Biochemist: The target is a pentapeptide repeat-containing protein from Chrysotila carterae: MMKNADLSEANLEHARLVNADLTEANLAGVSCVLCKMDGSFMPKVNLAGASFFEASVNDAQMMEVNLRDVTFERTSVHNVEFAQAQLQGAKFLMSDVMGSSFKDAKFDSSTAFDELTKNLEQTSFLPQEYLPPPP

The starting nanobody, numbered sequentially like the target, is: EVQLQESGGGLVQAGGSLRLSCAASGSISSFSQMGWYRQAPGKQREVVAVIFSRGNTEYVDSVKGRFTISRDNAKNTVYLQMNSLKPEDTAVYYCNVVVSSGDAKSEWGKGTLVTVSS

The two are predicted to dock like this:
Amino acid sequence: MMKNADLSEANLEHARLVNADLTEANLAGVSCVLCKMDGSFMPKVNLAGASFFEASVNDAQMMEVNLRDVTFERTSVHNVEFAQAQLQGAKFLMSDVMGSSFKDAKFDSSTAFDELTKNLEQTSFLPQEYLPPPP
Amino acid sequence: EVQLQESGGGLVQAGGSLRLSCAASGSISSFSQMGWYRQAPGKQREVVAVIFSRGNTEYVDSVKGRFTISRDNAKNTVYLQMNSLKPEDTAVYYCNVVVSSGDAKSEWGKGTLVTVSS
Repeated sequence: MMKNADLSEANLEHARLVNADLTEANLAGVSCVLCKMDGSFMPKVNLAGASFFEASVNDAQMMEVNLRDVTFERTSVHNVEFAQAQLQGAKFLMSDVMGSSFKDAKFDSSTAFDELTKNLEQTSFLPQEYLPPPP
Repeated sequence: EVQLQESGGGLVQAGGSLRLSCAASGSISSFSQMGWYRQAPGKQREVVAVIFSRGNTEYVDSVKGRFTISRDNAKNTVYLQMNSLKPEDTAVYYCNVVVSSGDAKSEWGKGTLVTVSS
């Protein structure tokens, strides 16, 4: 149980927060190398500037999460609820977003999905400008 | 391999209701996400409603308050209750599921036509 925890700037390498309740936790700037946050409950969590590398966040509930300037690199991002999340400046690099939902999420010109990020066309409510052209 | 079968489409007058069903060949309790999409003639397929394994739902704004997505794990079925139908709801409706065991996998039904006459 990690409610209201302040883990800002922490090194979470190999951490396992599977199905953790992180409500109102501060995870700004955390380094999440090879970590697992699958199924975590994260409404309104602060993840600004966090870095995920070869991590997994599948099935996480990230409603209203602050994800400004987050990086997801080589990370599994399946079925994540990004409803109303702040994704300004977020980078998705070589990641897999199958089934994730972006309903009313916030984007800006710095938000990017690189060409190696998979399954953008299998997301919900992603703005059309990020979708690959039809085959 | 999961197979999906939609049913419940048809011709209905504006203001009417339809209930779409999507039966899966396996247990839907293992699916991370299920959803309904639609494609009107000459347009790209778009999301209508999504239900997550934990029960949260999301809807495109044009159907919010009129459509309800639900799931019945005992029947391996996802539903779309469509009330107050409008001609602009006319489309082929597709069921979709996402399974996140191993490599994530998305499966689609063949679609069911809904026609709403004015």

Structural biologist: The structures and outcomes here are all computed predictions, and none has been tested experimentally.

Biochemist: Do S32→A and Y59→I together improve or worsen the nanobody's predicted binding?

Structural biologist: Neither; the pair looks neutral, so the starting design remains our reference, the best so far. In CDR1, S32 hydrogen-bonds to the target's D59 and N79. Alanine still rests against N79 but has no hydroxyl for those bonds, which suggests they are dispensable here. Position 59 in CDR2 only grazes the target's K103 and F125 with either side chain.

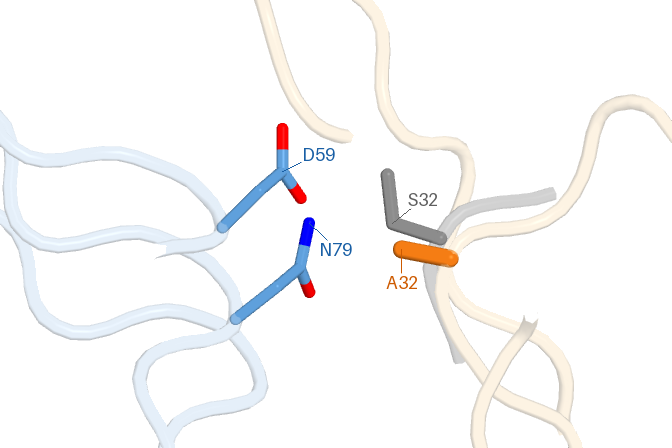
S32→A beside the target's D59 and N79, with the old side chain gray, the new one orange and target residues blue. Throughout, dashed lines are the polar contacts of just the one model drawn; the text follows the consensus of the predictions, so the two can differ.

Biochemist: Would you expect R54→K to loosen the binder's hold?

Structural biologist: No, the modelled hold is about the same, and the reference stays. R54 in CDR2 hydrogen-bonds to the target's N19 and G39 backbone and lies against G39 and Q61. Lysine keeps the positive charge but only the backbone bond, so arginine's other contacts seem to add little.

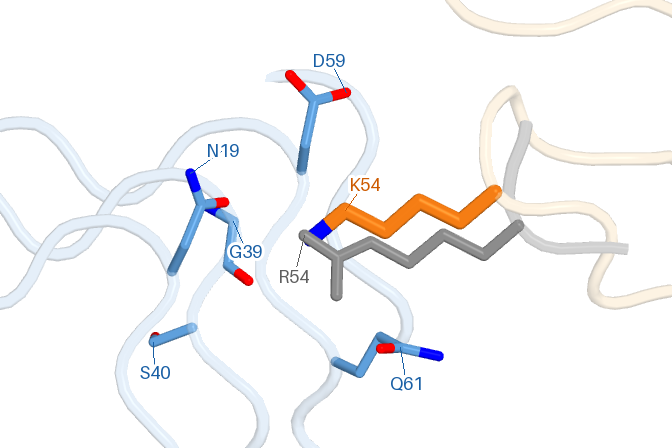
R54→K with the target's N19, G39, S40, D59 and Q61.

Biochemist: Rate Q33→K: helps, hurts, or neutral?

Structural biologist: It helps greatly in the prediction, and this mutant becomes the reference. Q33 in CDR1 touches the target's G99 and bonds to its backbone. Lysine keeps both interactions, lies along the target's N79 and hydrogen-bonds to its S124, probably thanks to the longer reach. Nearby, the binder's F31 and V98 gain backbone bonds to N79, and F31 meets the target's D59, while S32 largely lets go.

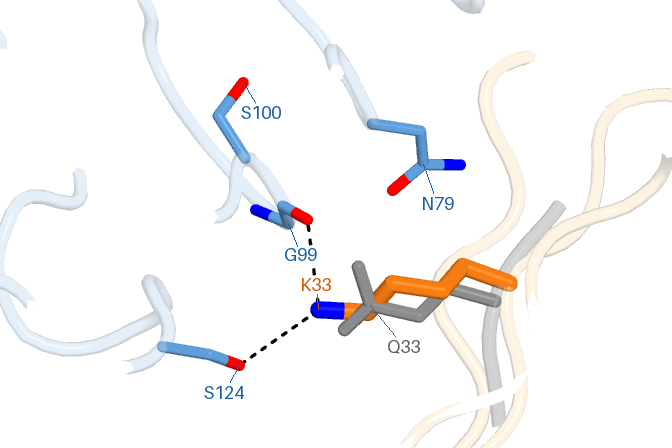
Q33→K with the target's N79, G99, S100 and S124.

Biochemist: What do F31→I and S32→A together do to affinity?

Structural biologist: They lower predicted affinity sharply, and neither is kept. Isoleucine makes no lasting contact, losing F31's hold on the target's D59 and N79. A32 settles against N79, but the binder's K33 slips off it. Alanine was tolerated earlier, so I suspect the branched isoleucine, though that was another background and nothing isolates it.

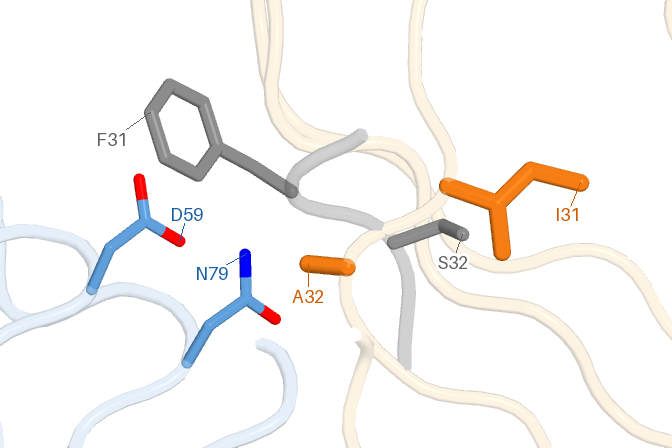
F31→I and S32→A near the target's D59 and N79, with the old binder laid onto the new pose.

Biochemist: Does N56→R with S100→D raise, lower, or preserve binding?

Structural biologist: The pair lowers predicted binding a great deal and is dropped. N56 in CDR2 hydrogen-bonds to the target's Q61 and E81; arginine trades that for a salt bridge with E81. In CDR3, aspartate keeps the serine's bond to the target's H78 but brings negative charge near its D59. Repulsion there could matter, as could arginine's bulk, and I can't separate them.

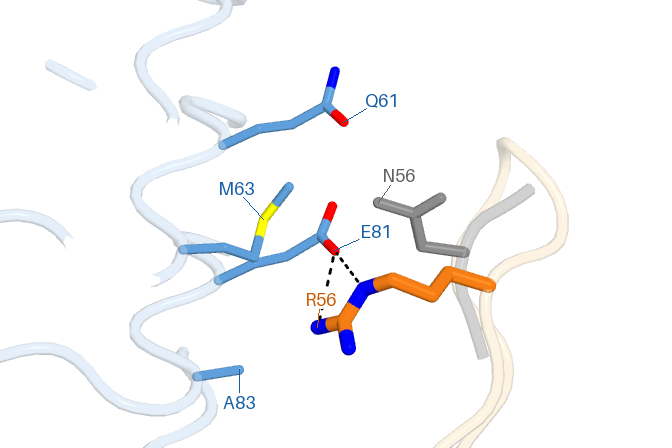
N56→R with the target's Q61, M63, E81 and A83.

Biochemist: Tell me if S32→Q compromises binding.

Structural biologist: Yes, predicted binding is badly compromised, so serine stays. Glutamine presses against the target's N79, which serine only brushes in this reference. Meanwhile the binder's F31 loses its backbone bond to N79, and its S100 loses the bond to the target's H78. A larger side chain may displace the neighboring loops.

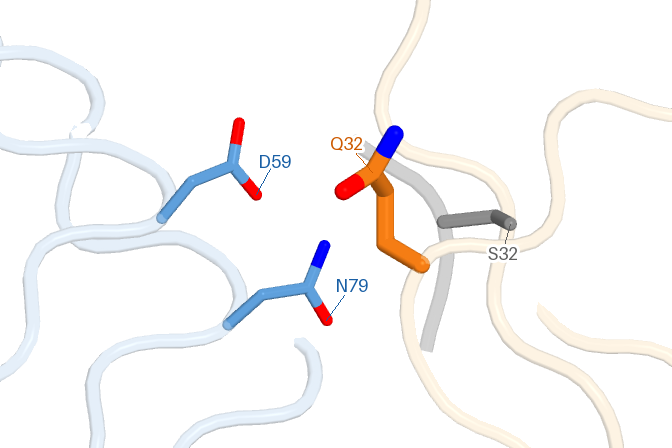
S32→Q with the target's D59 and N79.

Biochemist: Can you tell me whether F52→G improves or worsens binding?

Structural biologist: It worsens predicted binding severely, and we keep phenylalanine. This CDR2 ring lies against the target's E81 and S101, and glycine leaves nothing to fill that space. The binder's K33 also loses its bond to the target's S124, and N56 its bond to the target's Q61. I infer that the ring supports the polar contacts around it.

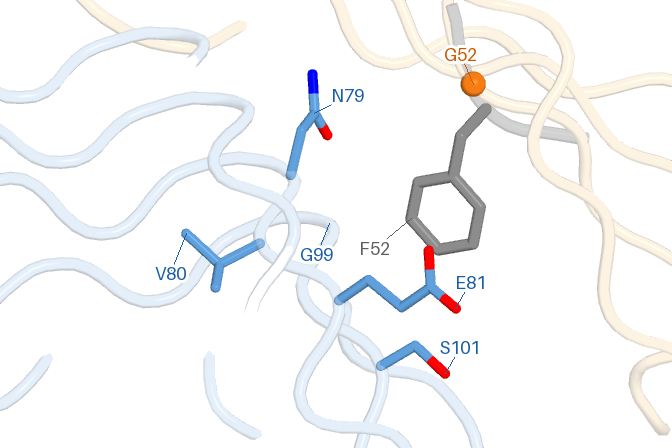
F52→G with the target's N79, V80, E81, G99 and S101.

Biochemist: Would you expect S32→G with R54→Y to loosen the hold?

Structural biologist: No, the computed hold is essentially unchanged, as is the reference. Glycine just skims the target's D59 and N79. Tyrosine gives up arginine's bonds to the target's N19 and G39, instead leaning on Q61 and bonding to E81. The binder's F31 loses its D59 and N79 contacts here too, so that loss alone can't explain the earlier setbacks.

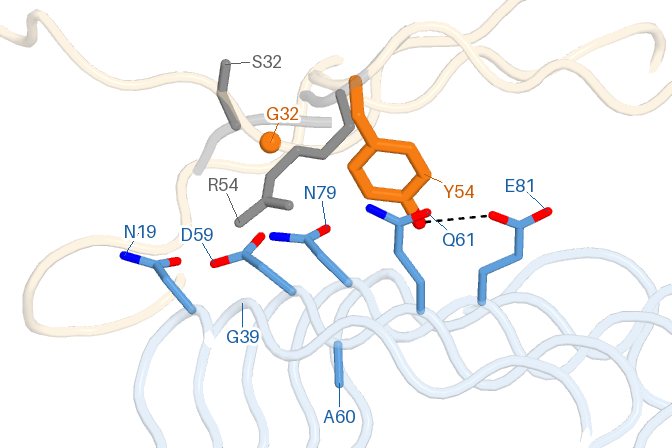
R54→Y and S32→G with the target's N19, G39, D59, A60, Q61, N79 and E81.

Biochemist: Does F52→D help, hurt, or make no difference?

Structural biologist: It hurts predicted binding heavily and is discarded. The mutant can't be placed reliably on the target, so I can't describe new contacts. Aspartate removes the ring that covered the target's E81 and S101 and would put a negative charge near E81. As with glycine, losing the ring may be explanation enough.

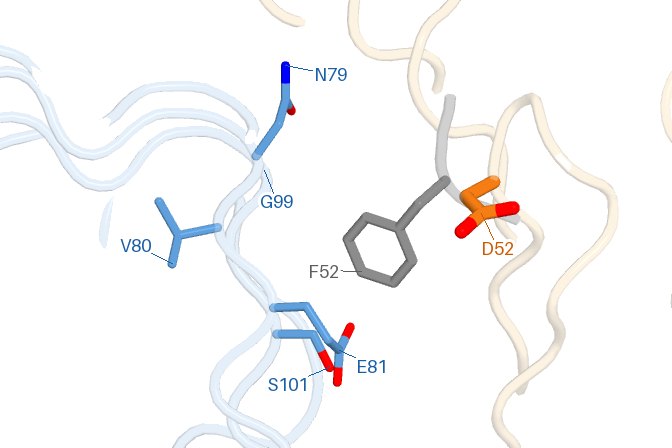
F52→D with the target's N79, V80, E81, G99 and S101.

Biochemist: What does combining K33→R and R54→K do to affinity?

Structural biologist: Predicted affinity falls steeply, so the reference stands. R33 still bonds to the target's G99 backbone and S124, but no longer lies along N79. K54 loses the bonds to the target's N19 and G39, and the binder's S100 leaves the target's H78. Arginine's broader tip may fit poorly at 33, though both changes are in play.

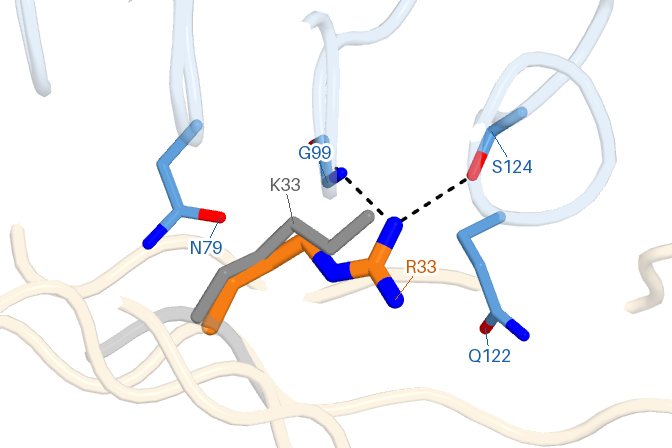
K33→R with the target's N79, G99, Q122 and S124.

Biochemist: Indicate whether R54→K alone, on this reference, raises, lowers, or preserves binding.

Structural biologist: It preserves predicted binding, giving no reason to switch. Lysine now keeps the bonds to the target's N19 and G39 and touches its Q61, although the binder's N56 loses its bond to Q61. That points to K33→R, alone or in combination, as the previous mutant's problem. Positive charge at 33 is apparently not enough.

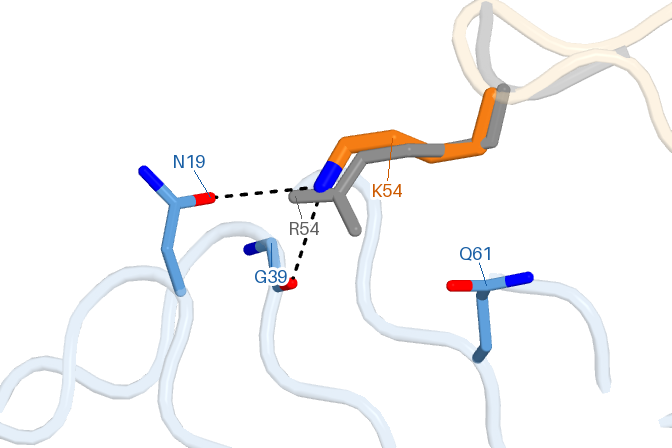
R54→K with the target's N19, G39 and Q61.

Biochemist: Does the binder's S100→N compromise binding?

Structural biologist: Yes, predicted binding weakens, and serine is retained. Asparagine keeps serine's contact and hydrogen bond with the target's H78 and adds a bond to its D59. The binder's F31 and K33 lose contacts with the target's N79, but a neutral mutant lost those too, so the contacts don't clearly explain this result.

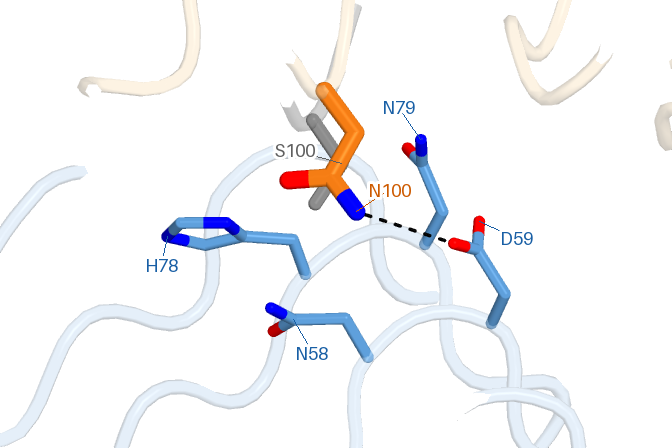
S100→N with the target's N58, D59, H78 and N79.

Biochemist: Do R54→W and S101→G together improve or worsen binding?

Structural biologist: They improve predicted binding, and both enter the new reference. Tryptophan leaves the target's N19 and G39, spreads over D59 and Q61, and hydrogen-bonds to E81, plausibly suiting this patch with its broad ring and NH group. In CDR3, S101 had no stable contact, while glycine lightly touches the target's N58 and H78 and may let the loop bend closer. The binder's S32 also regains D59 and N79 as F31 releases them. Neither change can take sole credit.

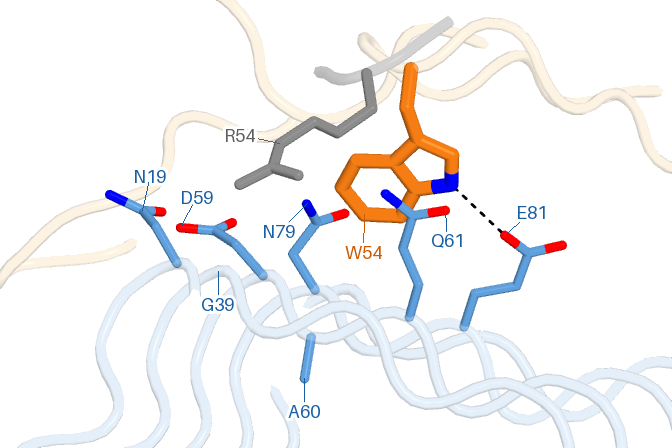
R54→W with the target's N19, G39, D59, A60, Q61, N79 and E81.

Biochemist: Would you expect S32→R to loosen the hold?

Structural biologist: Yes, the modelled hold loosens, so serine stays. Arginine replaces serine's hydrogen bond to the target's D59 with a salt bridge, stays against N79 and adds a backbone bond to it. Those contacts look favorable and don't explain the drop. Together with the glutamine result, it suggests that long side chains suit this position poorly.

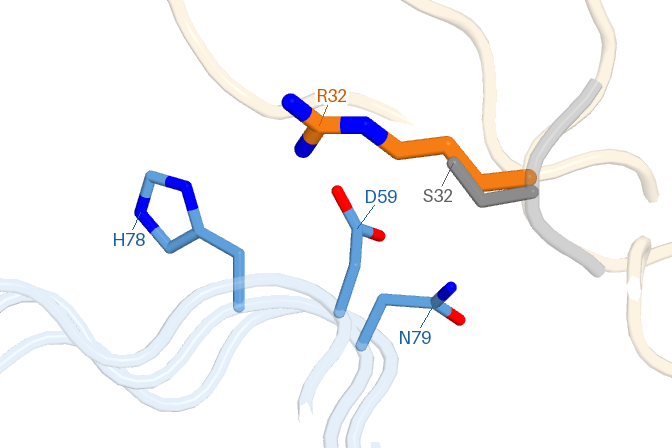
S32→R with the target's D59, H78 and N79.

Biochemist: How would you rate the binder's E58→R?

Structural biologist: It hurts considerably in the prediction and isn't kept. E58 in CDR2 sits near the target's like-charged E81, but hydrogen-bonds to its S101 and lies against K103 and F125. Arginine gains a salt bridge with E81 and contact with A83, yet loses the S101 bond and brings positive charge beside K103. Those costs may outweigh the new bridge.

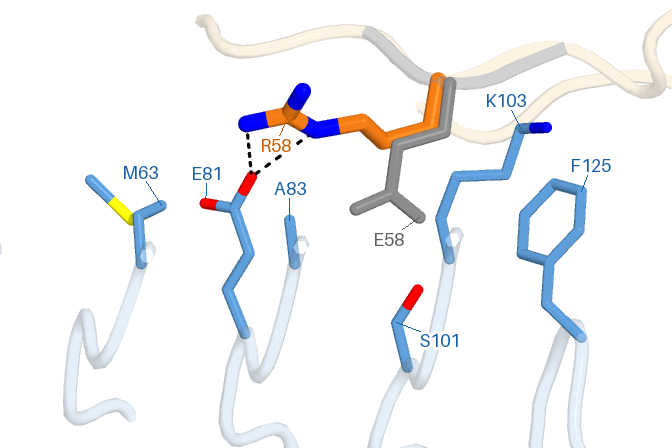
E58→R with the target's M63, E81, A83, S101, K103 and F125.

Biochemist: What does V99→S do to affinity?

Structural biologist: It raises predicted affinity, and this mutant becomes the reference. V99 in CDR3 has no persistent target contact, whereas S99 bonds to the target's N79 through its backbone. Next door, the binder's V98 gains contact with the target's N79 and M98, although A104 leaves M98. The smaller, unbranched side chain may act indirectly, letting the loop settle.

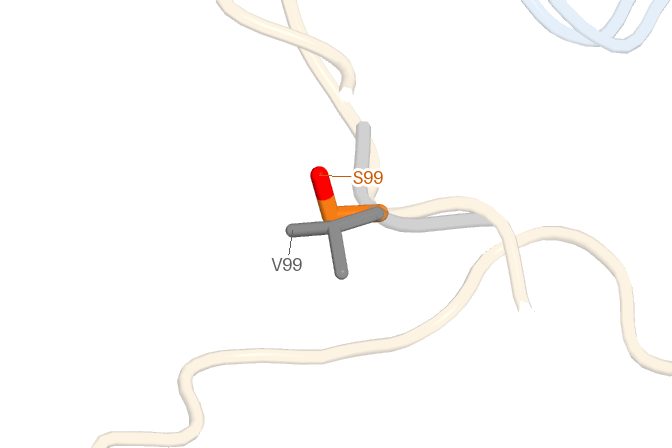
V99→S, with no target residue close enough to be drawn.

Biochemist: Which design is best overall?

Structural biologist: That last mutant, which carries Q33→K, R54→W, V99→S and S101→G. It is predicted to bind far better than the start, with a confidently modelled interface: EVQLQESGGGLVQAGGSLRLSCAASGSISSFSKMGWYRQAPGKQREVVAVIFSWGNTEYVDSVKGRFTISRDNAKNTVYLQMNSLKPEDTAVYYCNVVSSGGDAKSEWGKGTLVTVSS

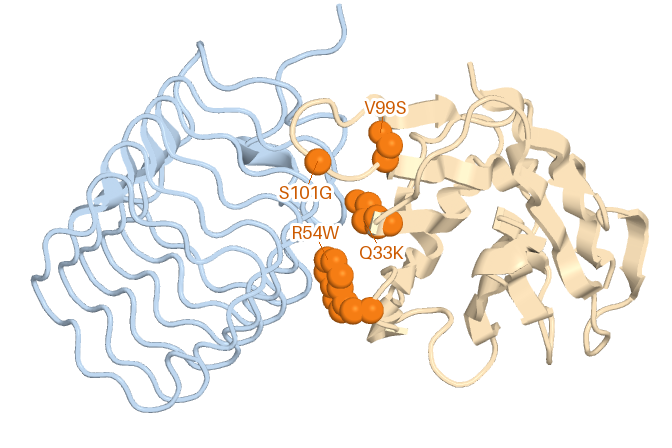
The final complex, with the target pale blue, the binder pale orange and side chains that differ from the start as orange spheres.

Biochemist: So what does this target want from a binder?

Structural biologist: The predictions favor a snug fit against its loops, especially around N79 and E81. The clearest preferences are lysine at binder position 33, reaching the target's G99 backbone and S124, and phenylalanine at 52, covering its E81 and S101. Glutamate at 58 is favored over arginine despite the nearby E81. Position 54 is more tolerant, with tryptophan favored when paired with glycine at 101. Small side chains suit 32, 99 and 100, where serine serves well.

The framework also contributes, though it was never varied: the binder's Y37, Q44 and W108 hydrogen-bond to the target's S124, Q128 and Q122 respectively, V47 rests against F125, and D61 forms a salt bridge with K103.

The predictions argue against removing the ring at 52, lengthening the side chain at 32 or 100, and probably putting arginine at 33. They also warn against chasing salt bridges: arginine at 32, at 58, or at 56 alongside S100→D forms one with the target, and each of those mutants is predicted to bind worse.